Tuning a nanobody against a bacterial MerR-type domain

The target is a bacterial protein containing a MerR-type helix-turn-helix domain, a fold commonly used to bind DNA. The site is a patch of helices and adjoining loops, rich in basic side chains.

Target sequence: MKSFFTPKEVARIIDISYRQIQYWDKTNFIKPSYRRKSKYRLYTFTDLFQLKISKVLRKHGFSIQKLRTTIENLRKLLPQVNHPLIELTFLIDEHKILVFNGDVVMDEKAGESYIKFRVKNLRTEVDSIYPSVETSSFISENRVSFG

The binder is a 126-residue nanobody, numbered sequentially along its chain and not by an antibody scheme.

Starting sequence: QVQLVESGGGLVQAGDSLRLSCAASGRTSSLYVMAWFRQAPGKEREFVAAINLDDGRTYYADSVRGRFTISKDNAKNTVNLRMNSLKSEDTAIYYCAATDLDLEDIDEIKRNMQYWGQGTQVTVSS

In silico complex, binder last:
């Protein structure tokens, strides 16, 4: 599975400009997890998920200040979850972040204020743009087993 | 690429009102801020007003605060500038501008506009 993304790939997946990606790095909002040779930004899938959440929440009218607080809280939460990120669903409103293992079906009335982020959906979006190709196993056959 | 087209300029008398419109077309989904600037003959281009397209927050130069109102039409990718109580010093070419940066303050807005329209003339006679 593709795990690292250049800014060009981020821009294509998230549909934000290269300039906006750089701006969020420069203003310490969402930074790439790695830099190669001190200038090439590399984003992880977790970084990408934060960018996706940020775009969607802004489209739903979150102020920039509220967005920054929400993403900061998300970052504090992620290390505490004892499940693979890909299996999680996040419900986010202006006040809190709820995390569930697996999908969540919302009662229309109870879920009116929450925006749902199923992590597998982002993985599906990534794979639709950068599909995995089956790798030939021929090279792997040169390993020698010892008993 | 984004294209911006201004309309609504003209000749009016001091005290009159005028409404400018700016239509954005092309790849508009990446835009965050639209703004109006103006340039009088022999002067540098100056900021007038701006609006954030996602949260609707507005920004005004001190010289127009209380007289001009910027608004957006969510359905049409259009930003309007209603100019009330016009003065002769409001005479200028008015330019629509836009950026793909989600900017928070006037100083950043002044420095970071990426796309510019051709301008529309507003003339206020005494």
């Amino acid at each position: 599975m593709k795990s690292f993304f250049t800014p060009k790939e981020v821009a294509r997946i998230i549909d934000i400009s290269y300039r906006q990606i750089q701006y969020w790095d420069k203003t310490n909002f969402i930074k790439p997890s790695y830099r190669r040779k001190s200038k090439y930004r590399l984003y992880t899938f977790t970084d990408l998920f934060q960018l996706k959440i940020s775009k969607v929440l802004r489209k739903h009218g979150f102020s920039i200040q509220k967005l920054r607080t929400t993403i900061e809280n998300l970052r504090k939460l992620l290390p505490q979850v004892n499940h693979p990120l890909i299996e999680l669903t996040f419900l986010i409103d202006e006040h809190k972040i709820l995390v569930f293992n697996g999908d969540v079906v919302m009662d229309e009335k109870a879920g009116e204020s929450y925006i749902k982020f199923r992590v597998k959906n982002l993985r599906t979006e990534v794979d639709s743009i950068y599909p995995s190709v089956e790798t030939s196993s021929f090279i792997s056959e040169n390993r020698v087993s010892f008993g | 690429q984004v294209q911006l087209v201004e309309s609504g300029g003209g000749l009016v008398q001091a005290g009159d009102s005028l409404r400018l419109s700016c239509a954005a077309s092309g790849r508009t989904s990446s835009l965050y801020v639209m703004a109006w600037f103006r340039q009088a003959p022999g002067k540098e281009r100056e900021f007038v007003a701006a609006i954030n397209l996602d949260d609707g927050r507005t920004y005004y130069a001190d010289s127009v605060r209380g007289r001009f109102t910027i608004s957006k039409d969510n359905a049409k990718n259009t930003v309007n500038l209603r100019m009330n109580s016009l003065k002769s010093e409001d005479t200028a070419i008015y330019y629509c501008a836009a950026t793909d940066l989600d900017l928070e303050d006037i100083d950043e807005i002044k420095r970071n506009m990426q796309y510019w329209g051709q301008g529309t003339q507003v003339t206020v006679s005494s």

At the outset, the binder's CDR1 meets target D15 and Q20, and CDR2 meets R58 and K59. CDR3 reaches across S17, R19, Q20, Y23, R58, I64 and R68. All structures and binding effects here are computed from predicted complexes, not measured. Each mutant is compared with the parent, meaning the best design so far, and every change is made in the binder.

E108F greatly reduces predicted binding. In the parent, E108 in CDR3 lies against target Y23 and hydrogen bonds to it. Phenylalanine could in principle stack on a tyrosine, but it gives up both the hydrogen bond and a negative charge facing a basic surface. The mutant cannot be placed reliably, so that explanation remains an inference.

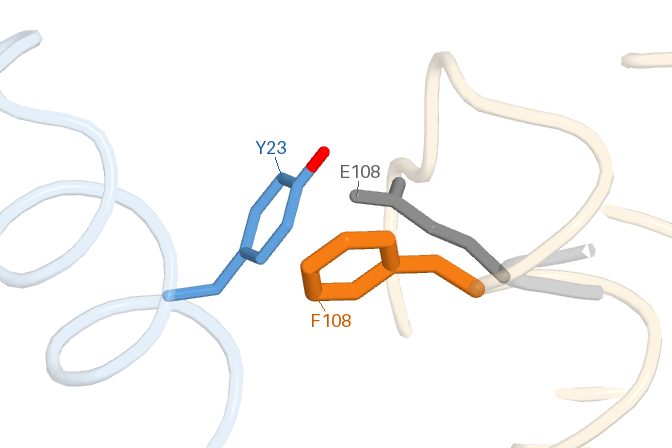
E108F beside target Y23, with the old side chain in gray, the new one in orange and target residues in blue. Each close-up shows one of several predicted models, with close polar atoms joined by dashes; some don't hold up in repeat predictions, and the text doesn't count them.

D102K is disfavored by the calculation. D102, also in CDR3, forms a salt bridge with target R58, rests on I64 and makes a backbone hydrogen bond to Q20. Lysine reverses the charge next to the arginine, which probably turns attraction into repulsion. No dependable binding arrangement emerges.

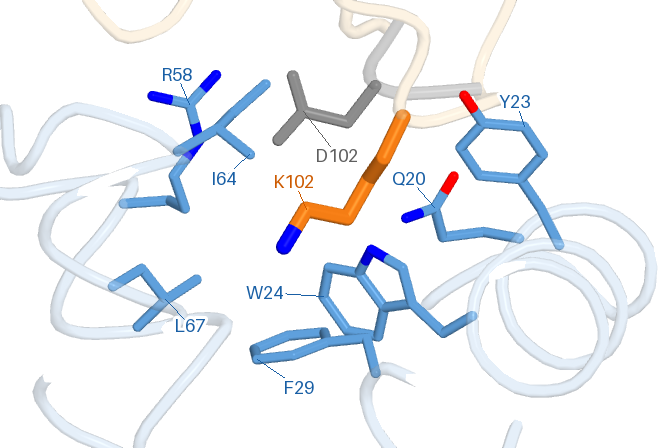
D102K laid onto the parent's pose, with target Q20, W24, R58 and I64 among the residues drawn.

D102I scores far below the parent, again with an uncertain placement. Isoleucine might seem a good neighbor for target I64, but it cannot pair with R58. Since a neutral replacement also loses, repulsion is unlikely to be the whole story at position 102, and the carboxylate itself seems to matter.

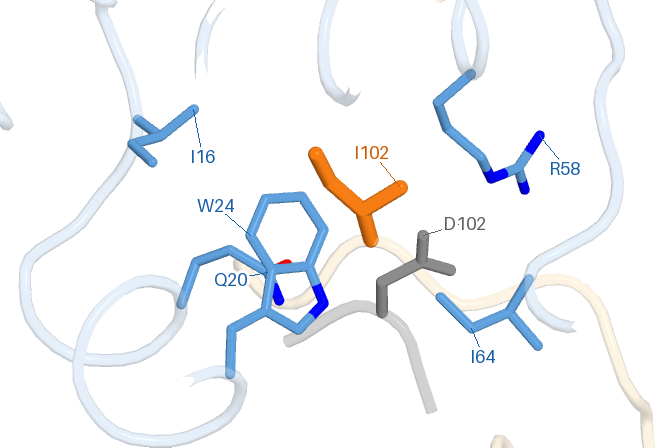
D102I with target I16, Q20, W24, R58 and I64.

S29K+L103W comes out far behind in the prediction. S29 in CDR1 hydrogen bonds to target D15, while L103 in CDR3 sits against Y23. Lysine near an aspartate and tryptophan near a tyrosine are both chemically plausible, yet the model finds no convincing complex. Because the changes come together, neither can be blamed individually.

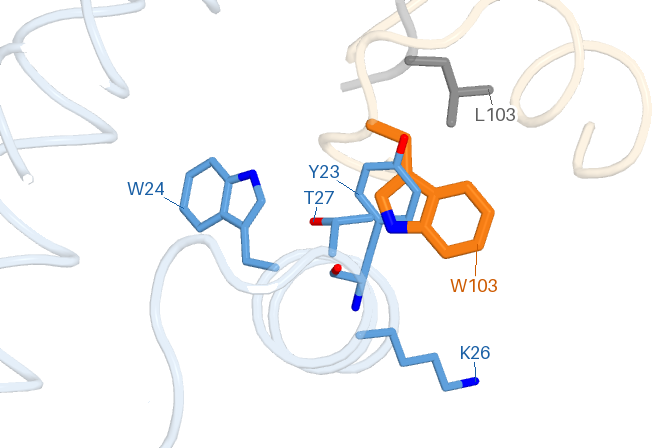
L103W laid onto the parent's pose, with target Y23, W24, K26 and T27.

L103Y is expected to reduce affinity. Here the leucine against target Y23 is replaced on its own, and the binder's position again becomes uncertain. A larger, flat ring may fit this spot less well than leucine does, a reading consistent with the tryptophan mutant.

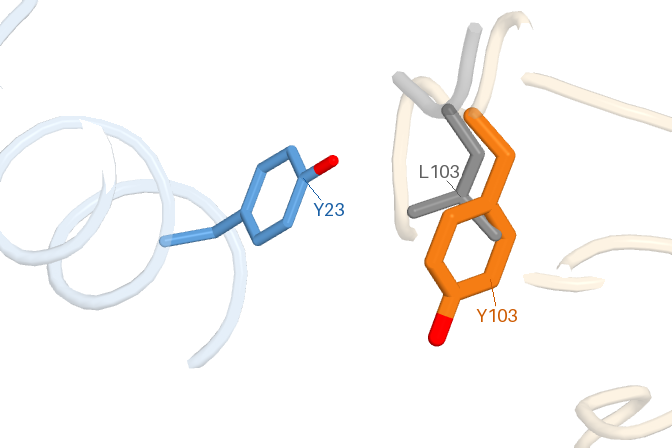
L103Y beside target Y23.

S30R improves predicted binding by a large margin. S30 in CDR1 has no lasting contact with the target. Arginine reaches out to form a salt bridge with D15, hydrogen bonds to the backbone of A11, and lies along D15, I16 and S17. Its length and charge appear to suit this acidic spot on an otherwise largely basic site. This mutant becomes the parent.

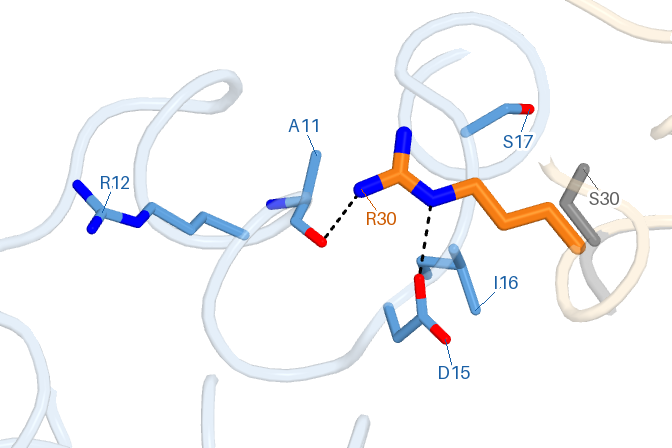
S30R with target A11, R12, D15, I16 and S17.

L31R+D54E scores below the new parent. L31 in CDR1 only grazes target K59, and R31 finds no regular partner. D54 in CDR2 lies against R58 and K59 and forms a salt bridge with the lysine, whereas E54 hardly reaches it. The binder also shifts, taking R30 off target I16 and S17 and bringing its own R57 near the like-charged R58. The loss may come from this rearrangement, which either change could cause.

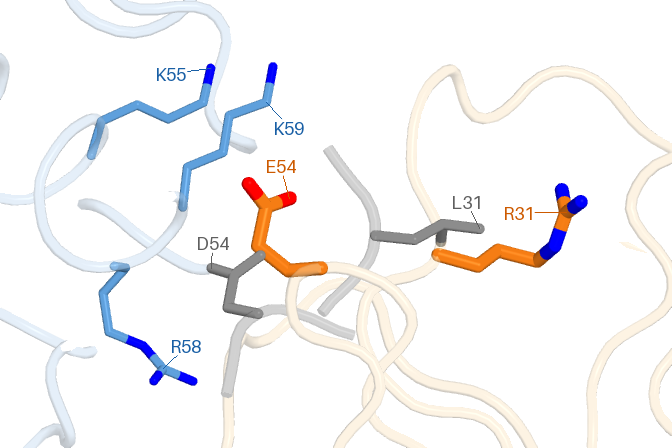
L31R+D54E with target K55, R58 and K59.

E104D is favored by the calculation and is carried forward. In CDR3, the old glutamate and the new aspartate both rest on target I64, so the contacts do not explain the gain. Aspartate keeps the charge on a shorter, less flexible side chain, which may be easier to accommodate.

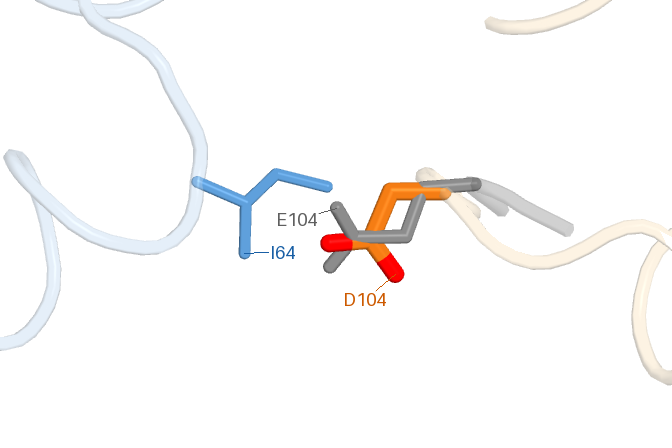
E104D beside target I64.

With S29H+D100Q, predicted binding is sharply reduced. Histidine merely brushes target D15, where serine makes a hydrogen bond. D100 in CDR3 hydrogen bonds to S17 and forms a salt bridge with R19, but neutral Q100 only leans on S17. Elsewhere, R30 loses its bond to the target's A11 backbone and N52 its bond to R58. Removing the charge beside R19 is a plausible cause, though this pair does not isolate it.

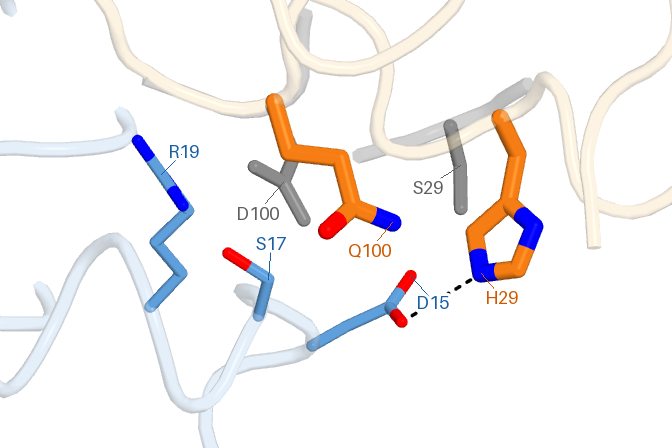
S29H+D100Q with target D15, S17 and R19.

D55Q leaves predicted binding essentially unchanged. In CDR2, the aspartate's salt bridge with target R58 gives way to glutamine hydrogen bonds with that side chain and with the backbone of R58 and F62, along with contact at G61. Binder D104 picks up a salt bridge to R58, while S29 and N52 lose their hydrogen bonds. Gains and losses seem to cancel, and the parent is kept.

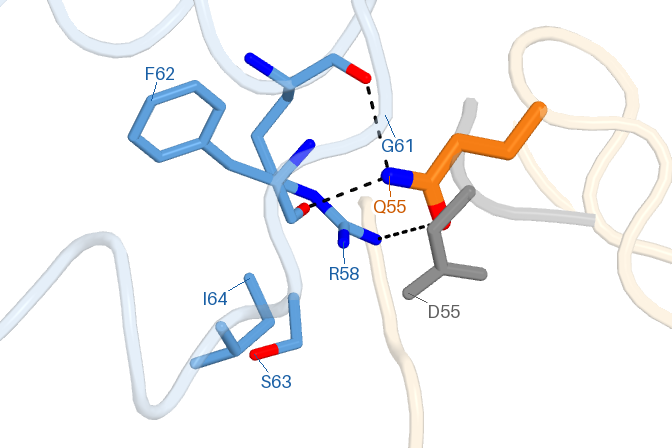
D55Q with target R58, G61, F62, S63 and I64.

R30S, a return to the original residue, is strongly disfavored by the calculation. Serine retains none of arginine's contacts with target A11, D15, I16 and S17, and neighboring S29 lets go of D15 as well. The reversal supports the idea that R30 anchors CDR1.

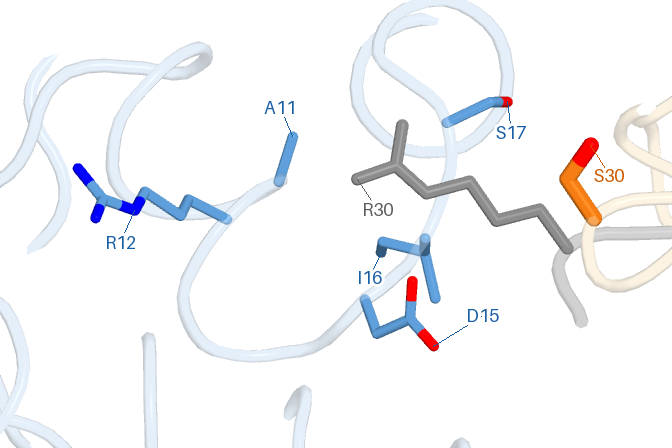
R30S with target A11, R12, D15, I16 and S17.

N52D comes out behind in the prediction. N52 in CDR2 hydrogen bonds to target R58, and an aspartate might be expected to upgrade that to a salt bridge. Instead D52 scarcely touches the arginine, which pairs with binder D104, and the hold of S29 and R30 on target D15 loosens. A complementary charge presumably helps only if the geometry lets it engage.

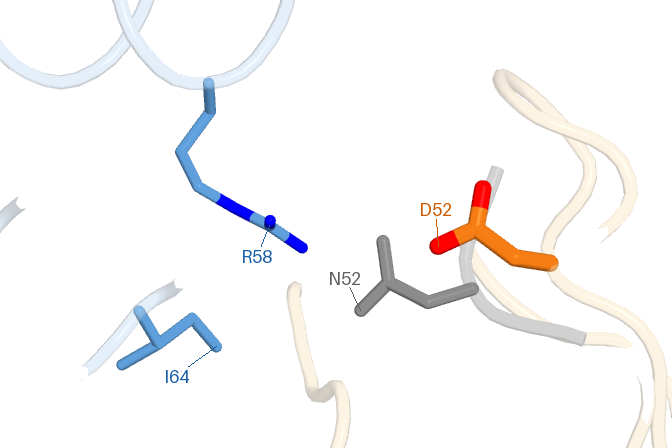
N52D with target R58 and I64.

Q114V is expected to enhance affinity and joins the parent. Q114, late in CDR3, lies against target R19 and hydrogen bonds to it, while valine makes only a light contact. The contacts do not account for the improvement. A compact, branched side chain might steady the loop, but that is conjecture.

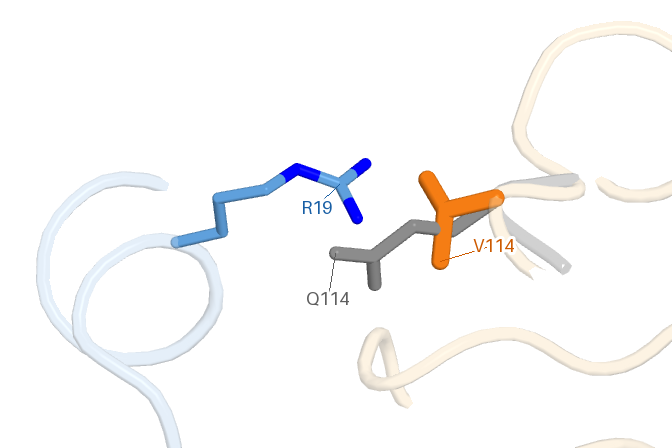
Q114V beside target R19.

D100E scores below this parent. Glutamate keeps the negative charge, yet it loses the salt bridge with target R19 and the hydrogen bond to S17, merely resting against the serine. The extra methylene probably carries the carboxylate out of position. Q100, of similar length, misses the same bonds, so reach appears to matter here.

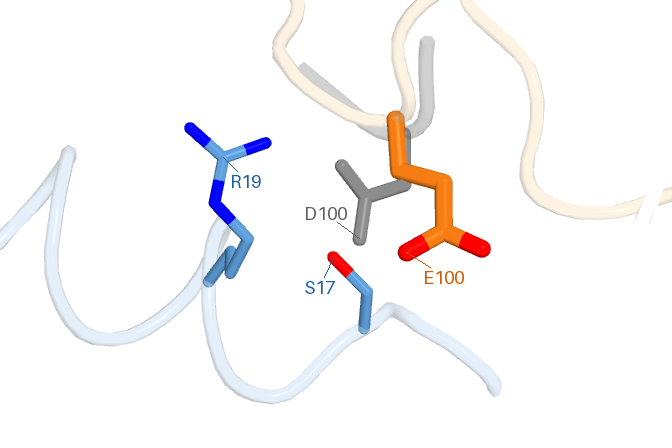
D100E with target S17 and R19.

S29D reduces predicted binding. A hydroxyl that hydrogen bonds to target D15 is exchanged for a carboxylate close to that same acid, and repulsion is the likely cost. Binder Y32 also comes away from target Q20.

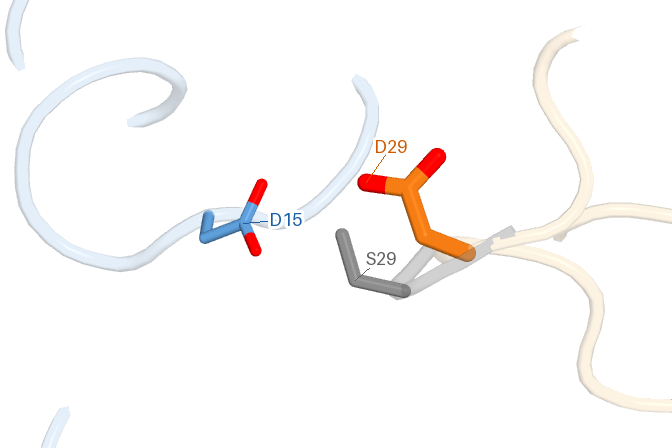
S29D beside target D15.

The calculation disfavors D55Y. Tyrosine lies on target G61 and gives up the salt bridge to R58, while binder N52 loses its hydrogen bond to that arginine. Glutamine also surrenders the salt bridge, without a net penalty, so the difference may be that tyrosine makes no compensating hydrogen bonds of its own.

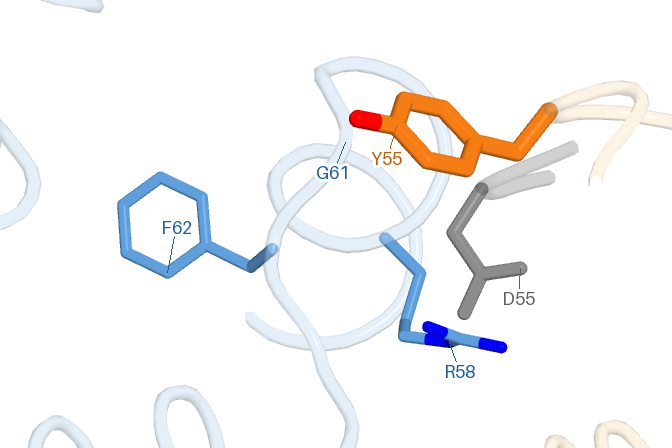
D55Y with target R58, G61 and F62.

N52E+D55Q comes out ahead in the prediction and becomes the parent. E52 forms the salt bridge with target R58 that the shorter D52 did not. Q55 leaves the arginine, hydrogen bonds to the backbone of K59 and rests on G61. Binder D104 also pairs with R58 and D100 adds a backbone hydrogen bond to S17, although Y32 leaves target Q20 and D102 leaves I64. D55Q alone made little difference in an earlier parent, which points to N52E or to cooperation between the two, but N52E is untested by itself.

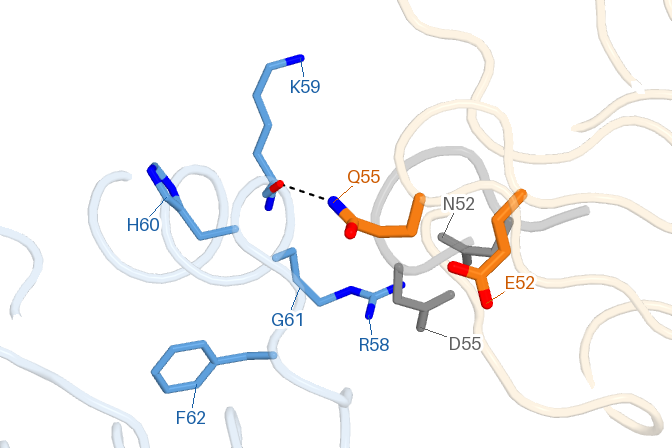
N52E+D55Q with target R58, K59, H60, G61 and F62.

D54S scores about level with the parent, which is retained. The salt bridge to target K59 disappears and serine only skims the lysine. That ion pair apparently contributes little, perhaps because water competes well for both charges.

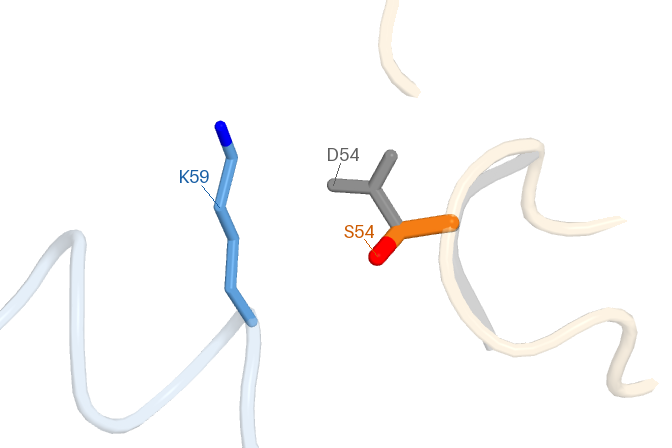
D54S beside target K59.

The best design overall is S30R+N52E+D55Q+E104D+Q114V. Its predicted binding is far better than that of the starting nanobody, and its interface is modelled with confidence.

Final sequence: QVQLVESGGGLVQAGDSLRLSCAASGRTSRLYVMAWFRQAPGKEREFVAAIELDQGRTYYADSVRGRFTISKDNAKNTVNLRMNSLKSEDTAIYYCAATDLDLDDIDEIKRNMVYWGQGTQVTVSS

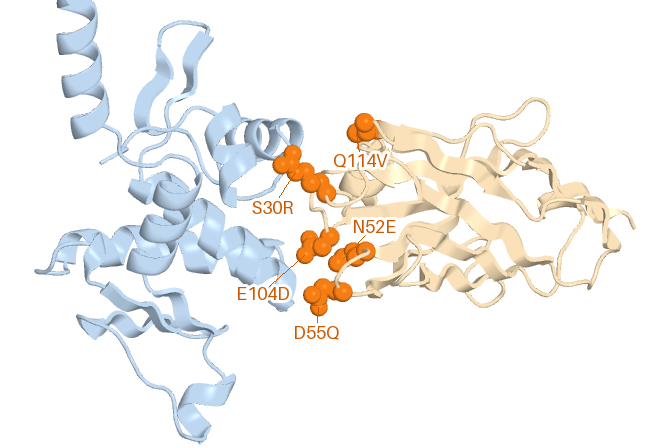
The whole final complex, with the target in pale blue, the binder in pale orange and the side chains that differ from the start as orange spheres.

For this target, the predictions favor a mostly acidic binding face with a well-placed positive charge in CDR1. That charge is arginine at binder position 30, which pairs with target D15 and lies along the adjoining loop. Aspartate at 100 serves target S17 and R19, while aspartate at 102 and 104 and glutamate at 52 gather around R58. Length has to be judged position by position: the shorter acid is preferred at 100 and 104, and the longer one at 52, at least alongside a glutamine at 55 that bonds to the target backbone. Target Y23 is best met, among the residues tried, by leucine at 103 and glutamate at 108. Valine is favored over glutamine at 114, and position 54 tolerates serine.

The predictions argue against removing or reversing the charge at 102, shrinking R30 to serine, placing an acid at 29 next to target D15, and introducing the aromatic side chains tried at 55, 103 and 108.